Scientist: The target is thioredoxin from Natronomonas: MSVTLKDFYADWCGPCKTQDPILEELAEDYPDVEFDKVDVDSEQDVANEYQVRSLPTLIVENDQGVVERFVGVTQRDDLETALGDAGA

The starting nanobody, numbered sequentially along its chain, is: QVQLQESGGGLVQAGGSLRLSCAASGIAFGYHATAWYRQTPGKQRERIAIINRDDKIEYVDSVKGRFTISRDDAKNTMYLQMNSLIPEDTAVYYCNLFIKLPDLIEMFWGRGTQVTVSS

Structure prediction before any mutation:
């Protein structure tokens, strides 16, 4: 089961900077999960595909599709639950 | 509910000028970051001008000196004055509003207005 966490962000997004260290620490404990940073200013087609309207938006997905969507700064415990539900 | 409506687009000859307007309802423009974007077919949307929350204004190099962004808070309307237009300015122009909250930023987009610059 391939698990991905997509992090939709922009350089001008202050709350995204609050989210960054949480994701960096999480990634150290989940080496089999792909952490995919999506800059909404340069990857607008991807942001539109996932209907991203707020930043940060975090999407946990696997081979079967989107498992969970989080809008706004999201804490590690909620992300870990979603990663587990996705098969990580 | 927040709605943004652009107007003022159209066909103009190279060297000409247009003034775009973006009227907002459901929210006041004041104290929020507001911007103009443009998109040509097959390319990504480019932010070309922004009024930041602190009222500082920034432009991309390709429009600097030719385009002027402004806002009239009494009319709840943002403007883009476009002078010395060239065919490369042909695009759909979108207004955008960013609402900053403690843990997220919400983004609102208008439907766009077409600007076509003929040579």

All structures and binding effects discussed here are computed predictions rather than measurements.

The first step is Ile105Glu/Glu106Gln in the binder's CDR3 loop. Ile105 rests against target Trp12, Cys13 and Pro15 and shares a backbone hydrogen bond with Leu55, while Glu106 grazes target Arg53 and Ser54. What happens?

Colleague: Predicted affinity is far lower, so the start remains the running best. No reliable binding pose emerges. A plausible cause is the cost of burying a charge against the nonpolar patch that isoleucine covered.

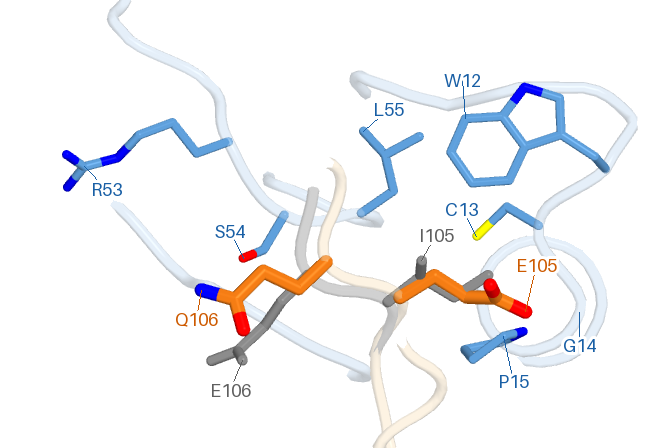
Ile105Glu/Glu106Gln near target Trp12, Pro15 and Arg53, with old side chains gray, new ones orange and target residues blue. Only one of the repeated predictions is pictured each time, with dashes for its possible hydrogen bonds; the text follows the consensus of the predictions, so the two can differ.

Scientist: What about Leu104Met/Ile105Gln? Binder Leu104 lies against target Gly72, and Ile105 covers that same patch.

Colleague: This is computed to be strongly unfavorable and is dropped. Again the binder cannot be placed with confidence. Glutamine is neutral, so polarity at 105 may be enough to hurt, although the methionine could contribute.

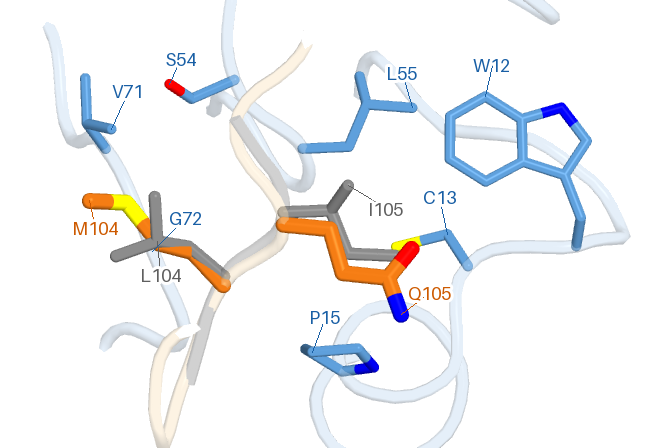
Leu104Met/Ile105Gln beside target Trp12, Pro15 and Gly72.

Scientist: Next is Phe98Met/Glu106Trp, also in CDR3. Phe98 contacts target Trp12, and Glu106 has only its light touch on target Arg53 and Ser54.

Colleague: Predicted affinity is about the same, and the start stays. Met98 still meets target Trp12, and Trp106 settles against target Ser54. Both positions seem to tolerate these side chains, unless opposing effects cancel.

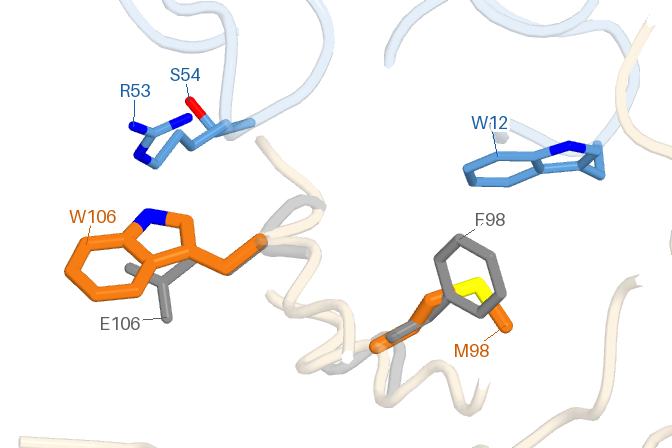
Phe98Met/Glu106Trp with target Trp12, Arg53 and Ser54.

Scientist: And Leu101Val/Met107Ile? In the same loop, Leu101 brushes target Pro15. Met107 spans target Trp12, Arg53, Ser54 and Leu55, with a backbone hydrogen bond to Arg53.

Colleague: The pair is computed to be unfavorable and is not kept. Val101 has no lasting target contact, and Ile107 loses target Ser54 while retaining the rest. Flexible methionine may follow this surface better than a side chain that branches near the backbone.

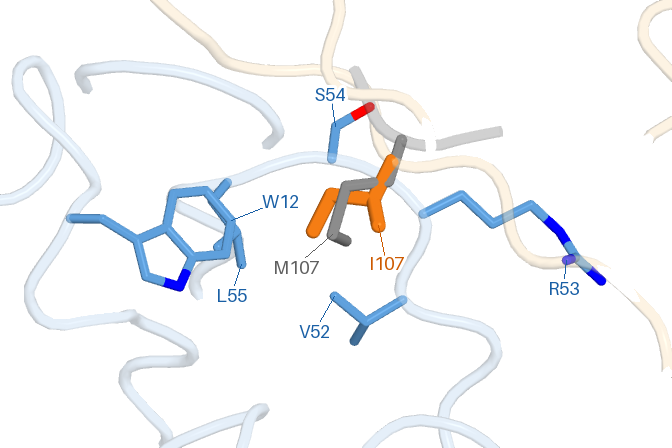
Met107Ile among target Trp12, Arg53, Ser54 and Leu55.

Scientist: How does Phe98Met/Lys100Glu/Leu101Ser/Pro102Asn fare? Phe98 sits against target Trp12, Lys100 has no consistent partner, and Leu101 and Pro102 skim target Pro15.

Colleague: Predicted affinity is higher, and this becomes the running best. Glu100 now lies against target Pro15, while the other three positions keep similar contacts. The binder's framework Gln44 also meets the target's own Gln44. The new contact at 100 is a plausible contributor, but four simultaneous substitutions leave the credit uncertain.

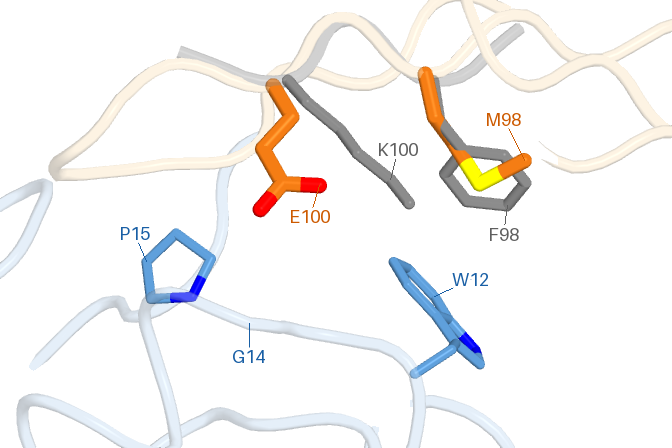
Phe98Met/Lys100Glu near target Trp12, Gly14 and Pro15.

Scientist: On that design comes Glu100Ile/Asp103Glu/Leu104Phe/Ile105Val. Asp103 contacts target Val73 and bonds to its backbone. Glu100 meets target Pro15, Leu104 target Gly72, and Ile105 the nonpolar patch.

Colleague: Predicted affinity is lower, so the step is discarded. Ile100 disengages, Glu103 keeps only the backbone bond, Phe104 makes glancing contacts, and Val105 loses target Cys13. In the framework, Gln39 gains a hydrogen bond to target Gln44, but binder Gln44 and Arg45 lose their links to it. The loop probably fits less snugly.

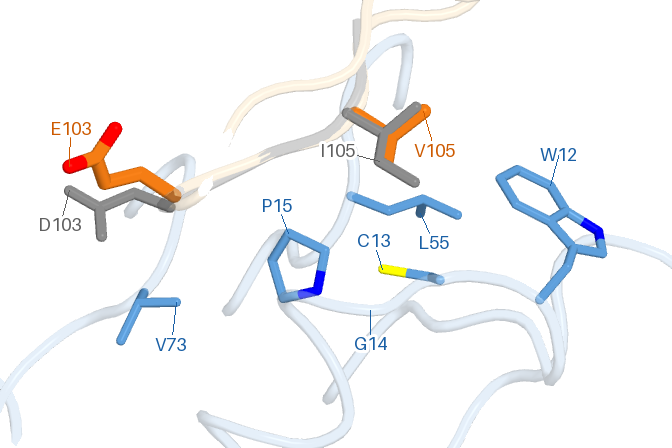
Asp103Glu/Ile105Val with target Trp12, Cys13, Pro15 and Val73.

Scientist: What of Glu100Pro/Leu104Ile/Ile105Ser/Glu106Thr? The old residues meet, respectively, the target's Pro15, Gly72, the Trp12 patch and, faintly, Arg53 and Ser54.

Colleague: That combination is computed to be very unfavorable, and the running best stands. There is no dependable pose to inspect. Small, polar serine would cover the patch poorly, and proline might also distort the loop.

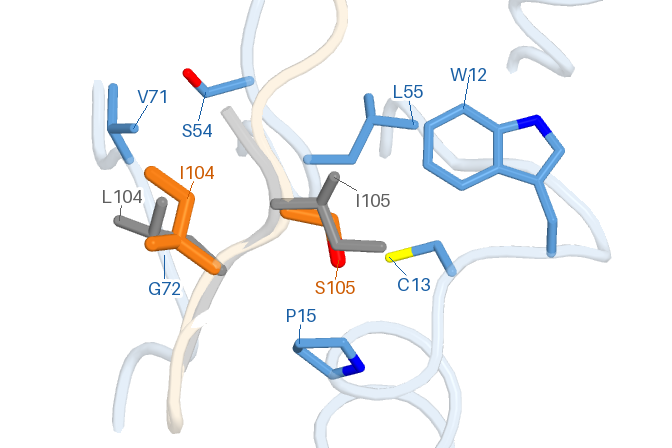
Leu104Ile/Ile105Ser beside target Trp12, Pro15 and Gly72.

Scientist: Then Asn102Tyr/Asp103Lys/Ile105Thr/Glu106Tyr? Asp103 holds target Val73 and Ile105 the patch, while Asn102 grazes target Pro15 and Glu106 skims target Arg53 and Ser54.

Colleague: It has lower predicted affinity and is set aside. There are added contacts: Lys103 with target Gly72, Tyr106 with target Ser54, and a hydrogen bond from binder Tyr37 to target Asp41. But Thr105 loses target Cys13 and Pro15, which suggests that gains elsewhere cannot make up for uncovering the patch.

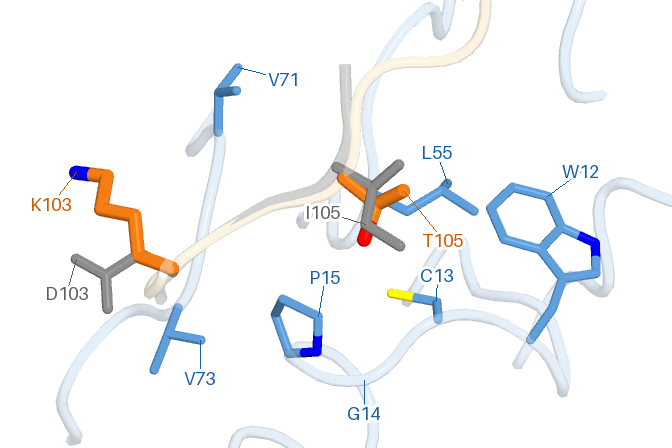
Asp103Lys/Ile105Thr near target Trp12, Cys13, Pro15 and Val73.

Scientist: Now Asp103Tyr/Ile105Leu. Again, Asp103 lies against target Val73, and Ile105 against target Trp12, Cys13 and Pro15.

Colleague: This step is computed to be favorable, and both substitutions carry forward. Both residues keep those contacts and their backbone bonds to target Val73 and Leu55. Between them, Leu104 now nestles against target Ser54 and Val71. Leucine preserves isoleucine's size and nonpolar character with different branching, which may seat the loop better, though tyrosine could also be responsible.

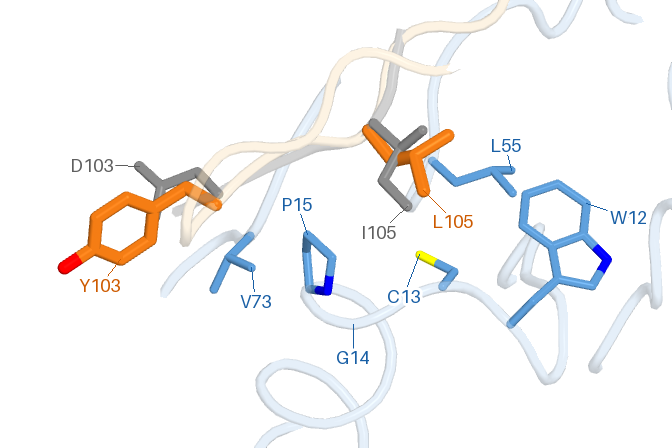
Asp103Tyr/Ile105Leu with target Trp12, Pro15, Leu55 and Val73.

Scientist: What does Thr34Ile/Met98Arg do? Thr34, in CDR1, makes no persistent contact, and Met98 touches target Trp12.

Colleague: It gives higher predicted affinity and a new running best. Ile34 still has no regular partner, Arg98 lies against target Trp12, and Glu100 gains a hydrogen bond to the backbone of target Gly14. Arginine's positive charge may suit the aromatic ring or help orient Glu100, but an indirect effect of Ile34 cannot be excluded.

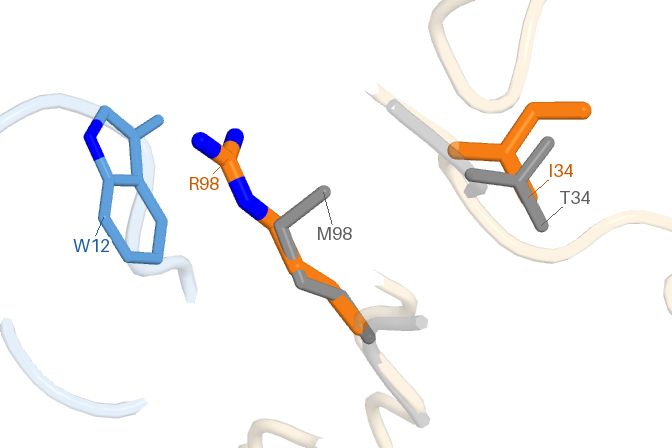
Thr34Ile/Met98Arg shown with target Trp12.

Scientist: Consider Glu100Leu/Tyr103Met. Glu100 has that bond to target Gly14 plus contact with Pro15, and Tyr103 sits against target Val73.

Colleague: The result is computed to be unfavorable, so neither is kept. Met103 preserves tyrosine's contacts. Leu100 still meets target Pro15, but the Gly14 bond disappears, as does one from binder Gln44 to the backbone of target Ser42. Those missing bonds may explain the decline.

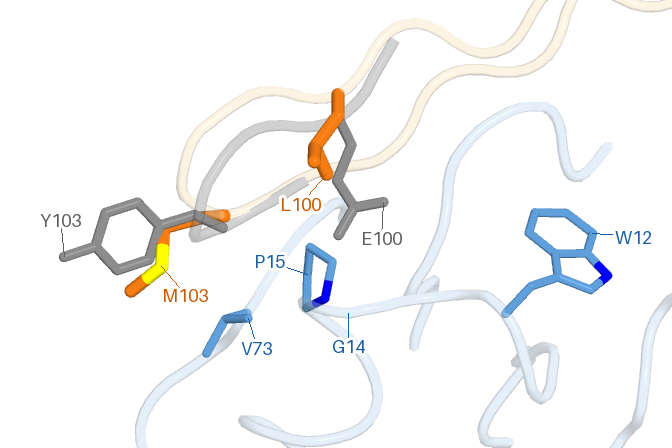
Glu100Leu/Tyr103Met near target Gly14, Pro15 and Val73.

Scientist: And Arg98Ile/Leu104Thr, where Arg98 contacts target Trp12 and Leu104 contacts target Ser54 and Val71?

Colleague: Predicted affinity is much lower, leaving the running best unchanged. Ile98 hardly reaches target Trp12, and Thr104 trades leucine's contacts for a hydrogen bond to the backbone of target Leu55. That bond apparently cannot repay the packing lost with two shorter side chains.

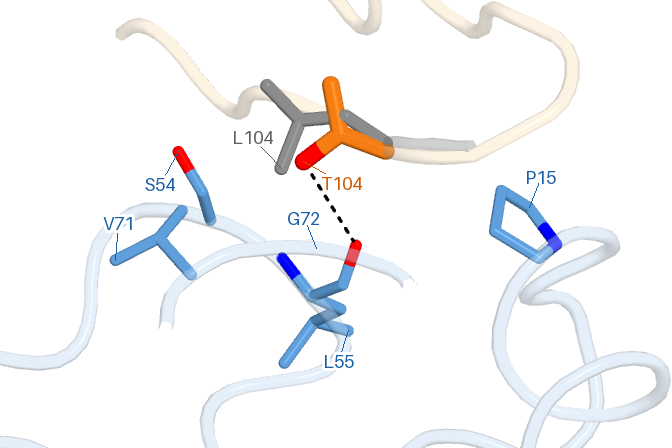
Leu104Thr among target Ser54, Leu55 and Val71.

Scientist: How about Leu104Ala/Leu105Lys? The first leucine covers target Ser54 and Val71, the second target Trp12, Cys13 and Pro15.

Colleague: It is computed to be highly unfavorable and goes no further. Ala104 only brushes the target. Lys105 keeps its backbone bond to target Leu55 and adds a bond to the Trp12 backbone, but loses Cys13 and Pro15. Binder Glu100 and Gln44 also lose bonds to target Gly14 and Gln44. Removing nonpolar bulk while introducing a charge is the likely problem.

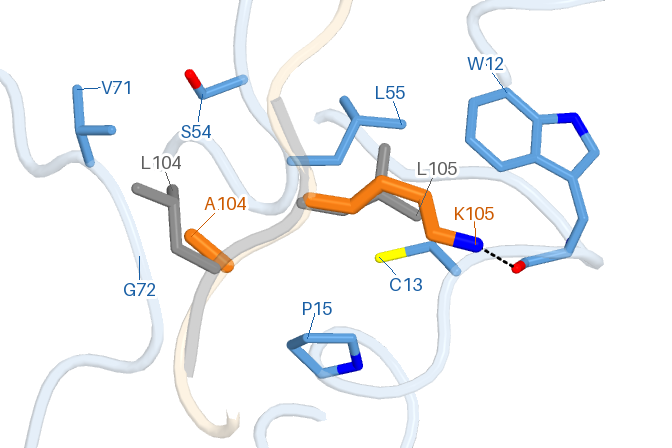
Leu104Ala/Leu105Lys beside target Trp12, Pro15, Ser54 and Val71.

Scientist: Next comes Arg98Met/Glu100Leu/Glu106Thr/Met107Leu. Arg98 meets target Trp12, Glu100 target Gly14 and Pro15, and Met107 target Trp12, Arg53 and Leu55. Glu106 still grazes target Arg53 and Ser54.

Colleague: Far lower predicted affinity rules this step out. Thr106 gains a hydrogen bond to target Ser54, but Met98 disengages and Leu100 lacks the bond to target Gly14. Leu107 retains only target Trp12 and the Arg53 backbone bond, and the bond between the two Gln44 residues goes. Methionine at 98 reached the target in earlier designs, so its fit probably depends on its neighbors.

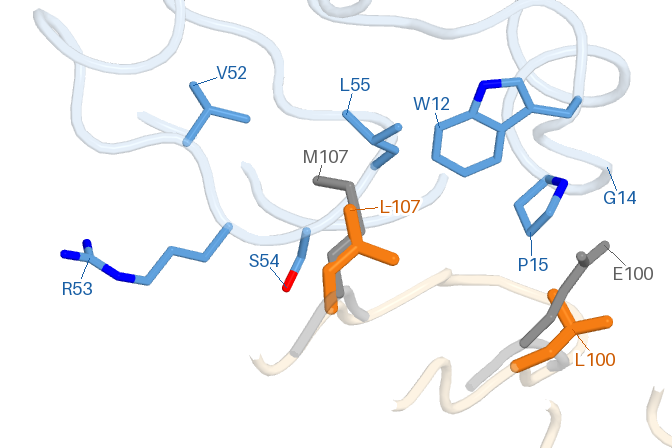
Glu100Leu/Met107Leu with target Trp12, Gly14, Arg53 and Leu55.

Scientist: What happens with Arg98Ser/Glu100Asp, replacing the residues against target Trp12, Gly14 and Pro15?

Colleague: The pair is computed to be strongly unfavorable and is rejected. Both new residues make only faint contact, and binder Gln44 loses its bond to target Gln44. Aspartate keeps glutamate's charge but is one carbon shorter, so reach may matter at 100 as well as at 98.

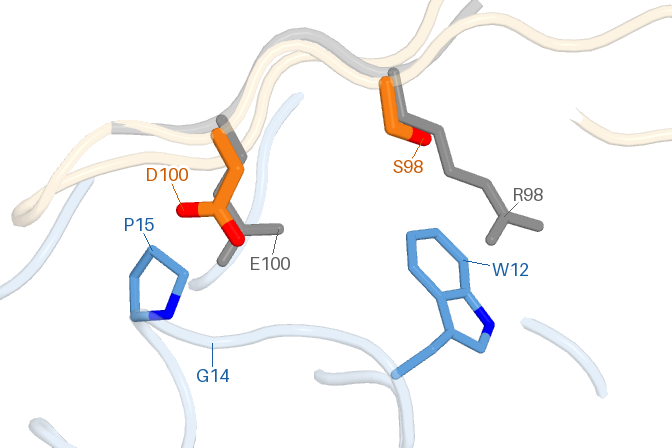
Arg98Ser/Glu100Asp near target Trp12, Gly14 and Pro15.

Scientist: And Asn102Leu/Tyr103Phe? Asn102 skims target Pro15, Thr18 and Val73, while Tyr103 contacts target Val73 and bonds to its backbone.

Colleague: Predicted affinity is essentially unchanged, and the running best stays. The contacts are the same too, suggesting that neither the asparagine's amide nor the tyrosine's hydroxyl contributes much.

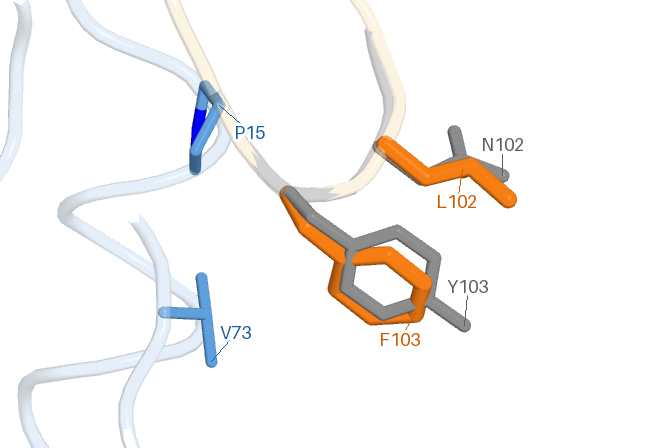
Asn102Leu/Tyr103Phe beside target Pro15 and Val73.

Scientist: Which design is best overall?

Colleague: The one from step ten, with predicted affinity far higher than the start and a confidently modelled interface. It carries Thr34Ile/Phe98Arg/Lys100Glu/Leu101Ser/Pro102Asn/Asp103Tyr/Ile105Leu, and its sequence is: QVQLQESGGGLVQAGGSLRLSCAASGIAFGYHAIAWYRQTPGKQRERIAIINRDDKIEYVDSVKGRFTISRDDAKNTMYLQMNSLIPEDTAVYYCNLRIESNYLLEMFWGRGTQVTVSS

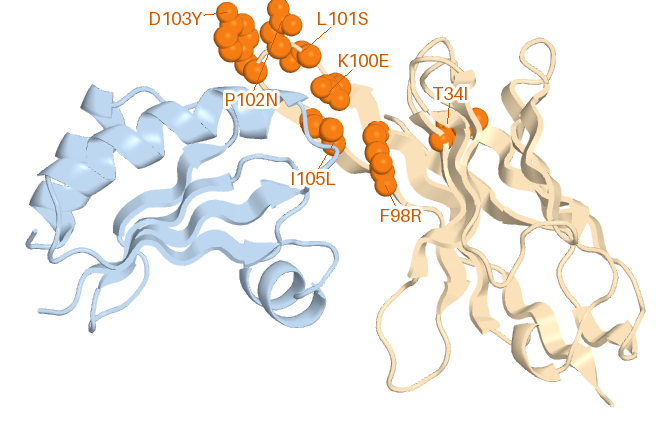
The final complex, with the target pale blue, the binder pale orange and side chains that differ from the start as orange spheres.

Scientist: So what does this target want from a binder?

Colleague: The predictions favor a CDR3 whose backbone, at 103, 105 and 107, hydrogen bonds to target Val73, Leu55 and Arg53, supported by framework Gln44 and Arg45 near target Ser42 and Gln44. Side-chain preferences are inferences, since every step combines substitutions. The most consistent is for leucine or isoleucine at 105, covering target Trp12, Cys13 and Pro15.

Around that, the predictions favor leucine at 104, flexible methionine at 107, a long side chain such as arginine at 98 against target Trp12, and glutamate at 100 reaching the backbone of target Gly14. An aromatic residue suits 103, while 102 and 106 look permissive. They disfavor small, polar or charged residues at 105, shorter side chains at 98, 100 and 104, and new hydrogen bonds gained at the expense of nonpolar packing.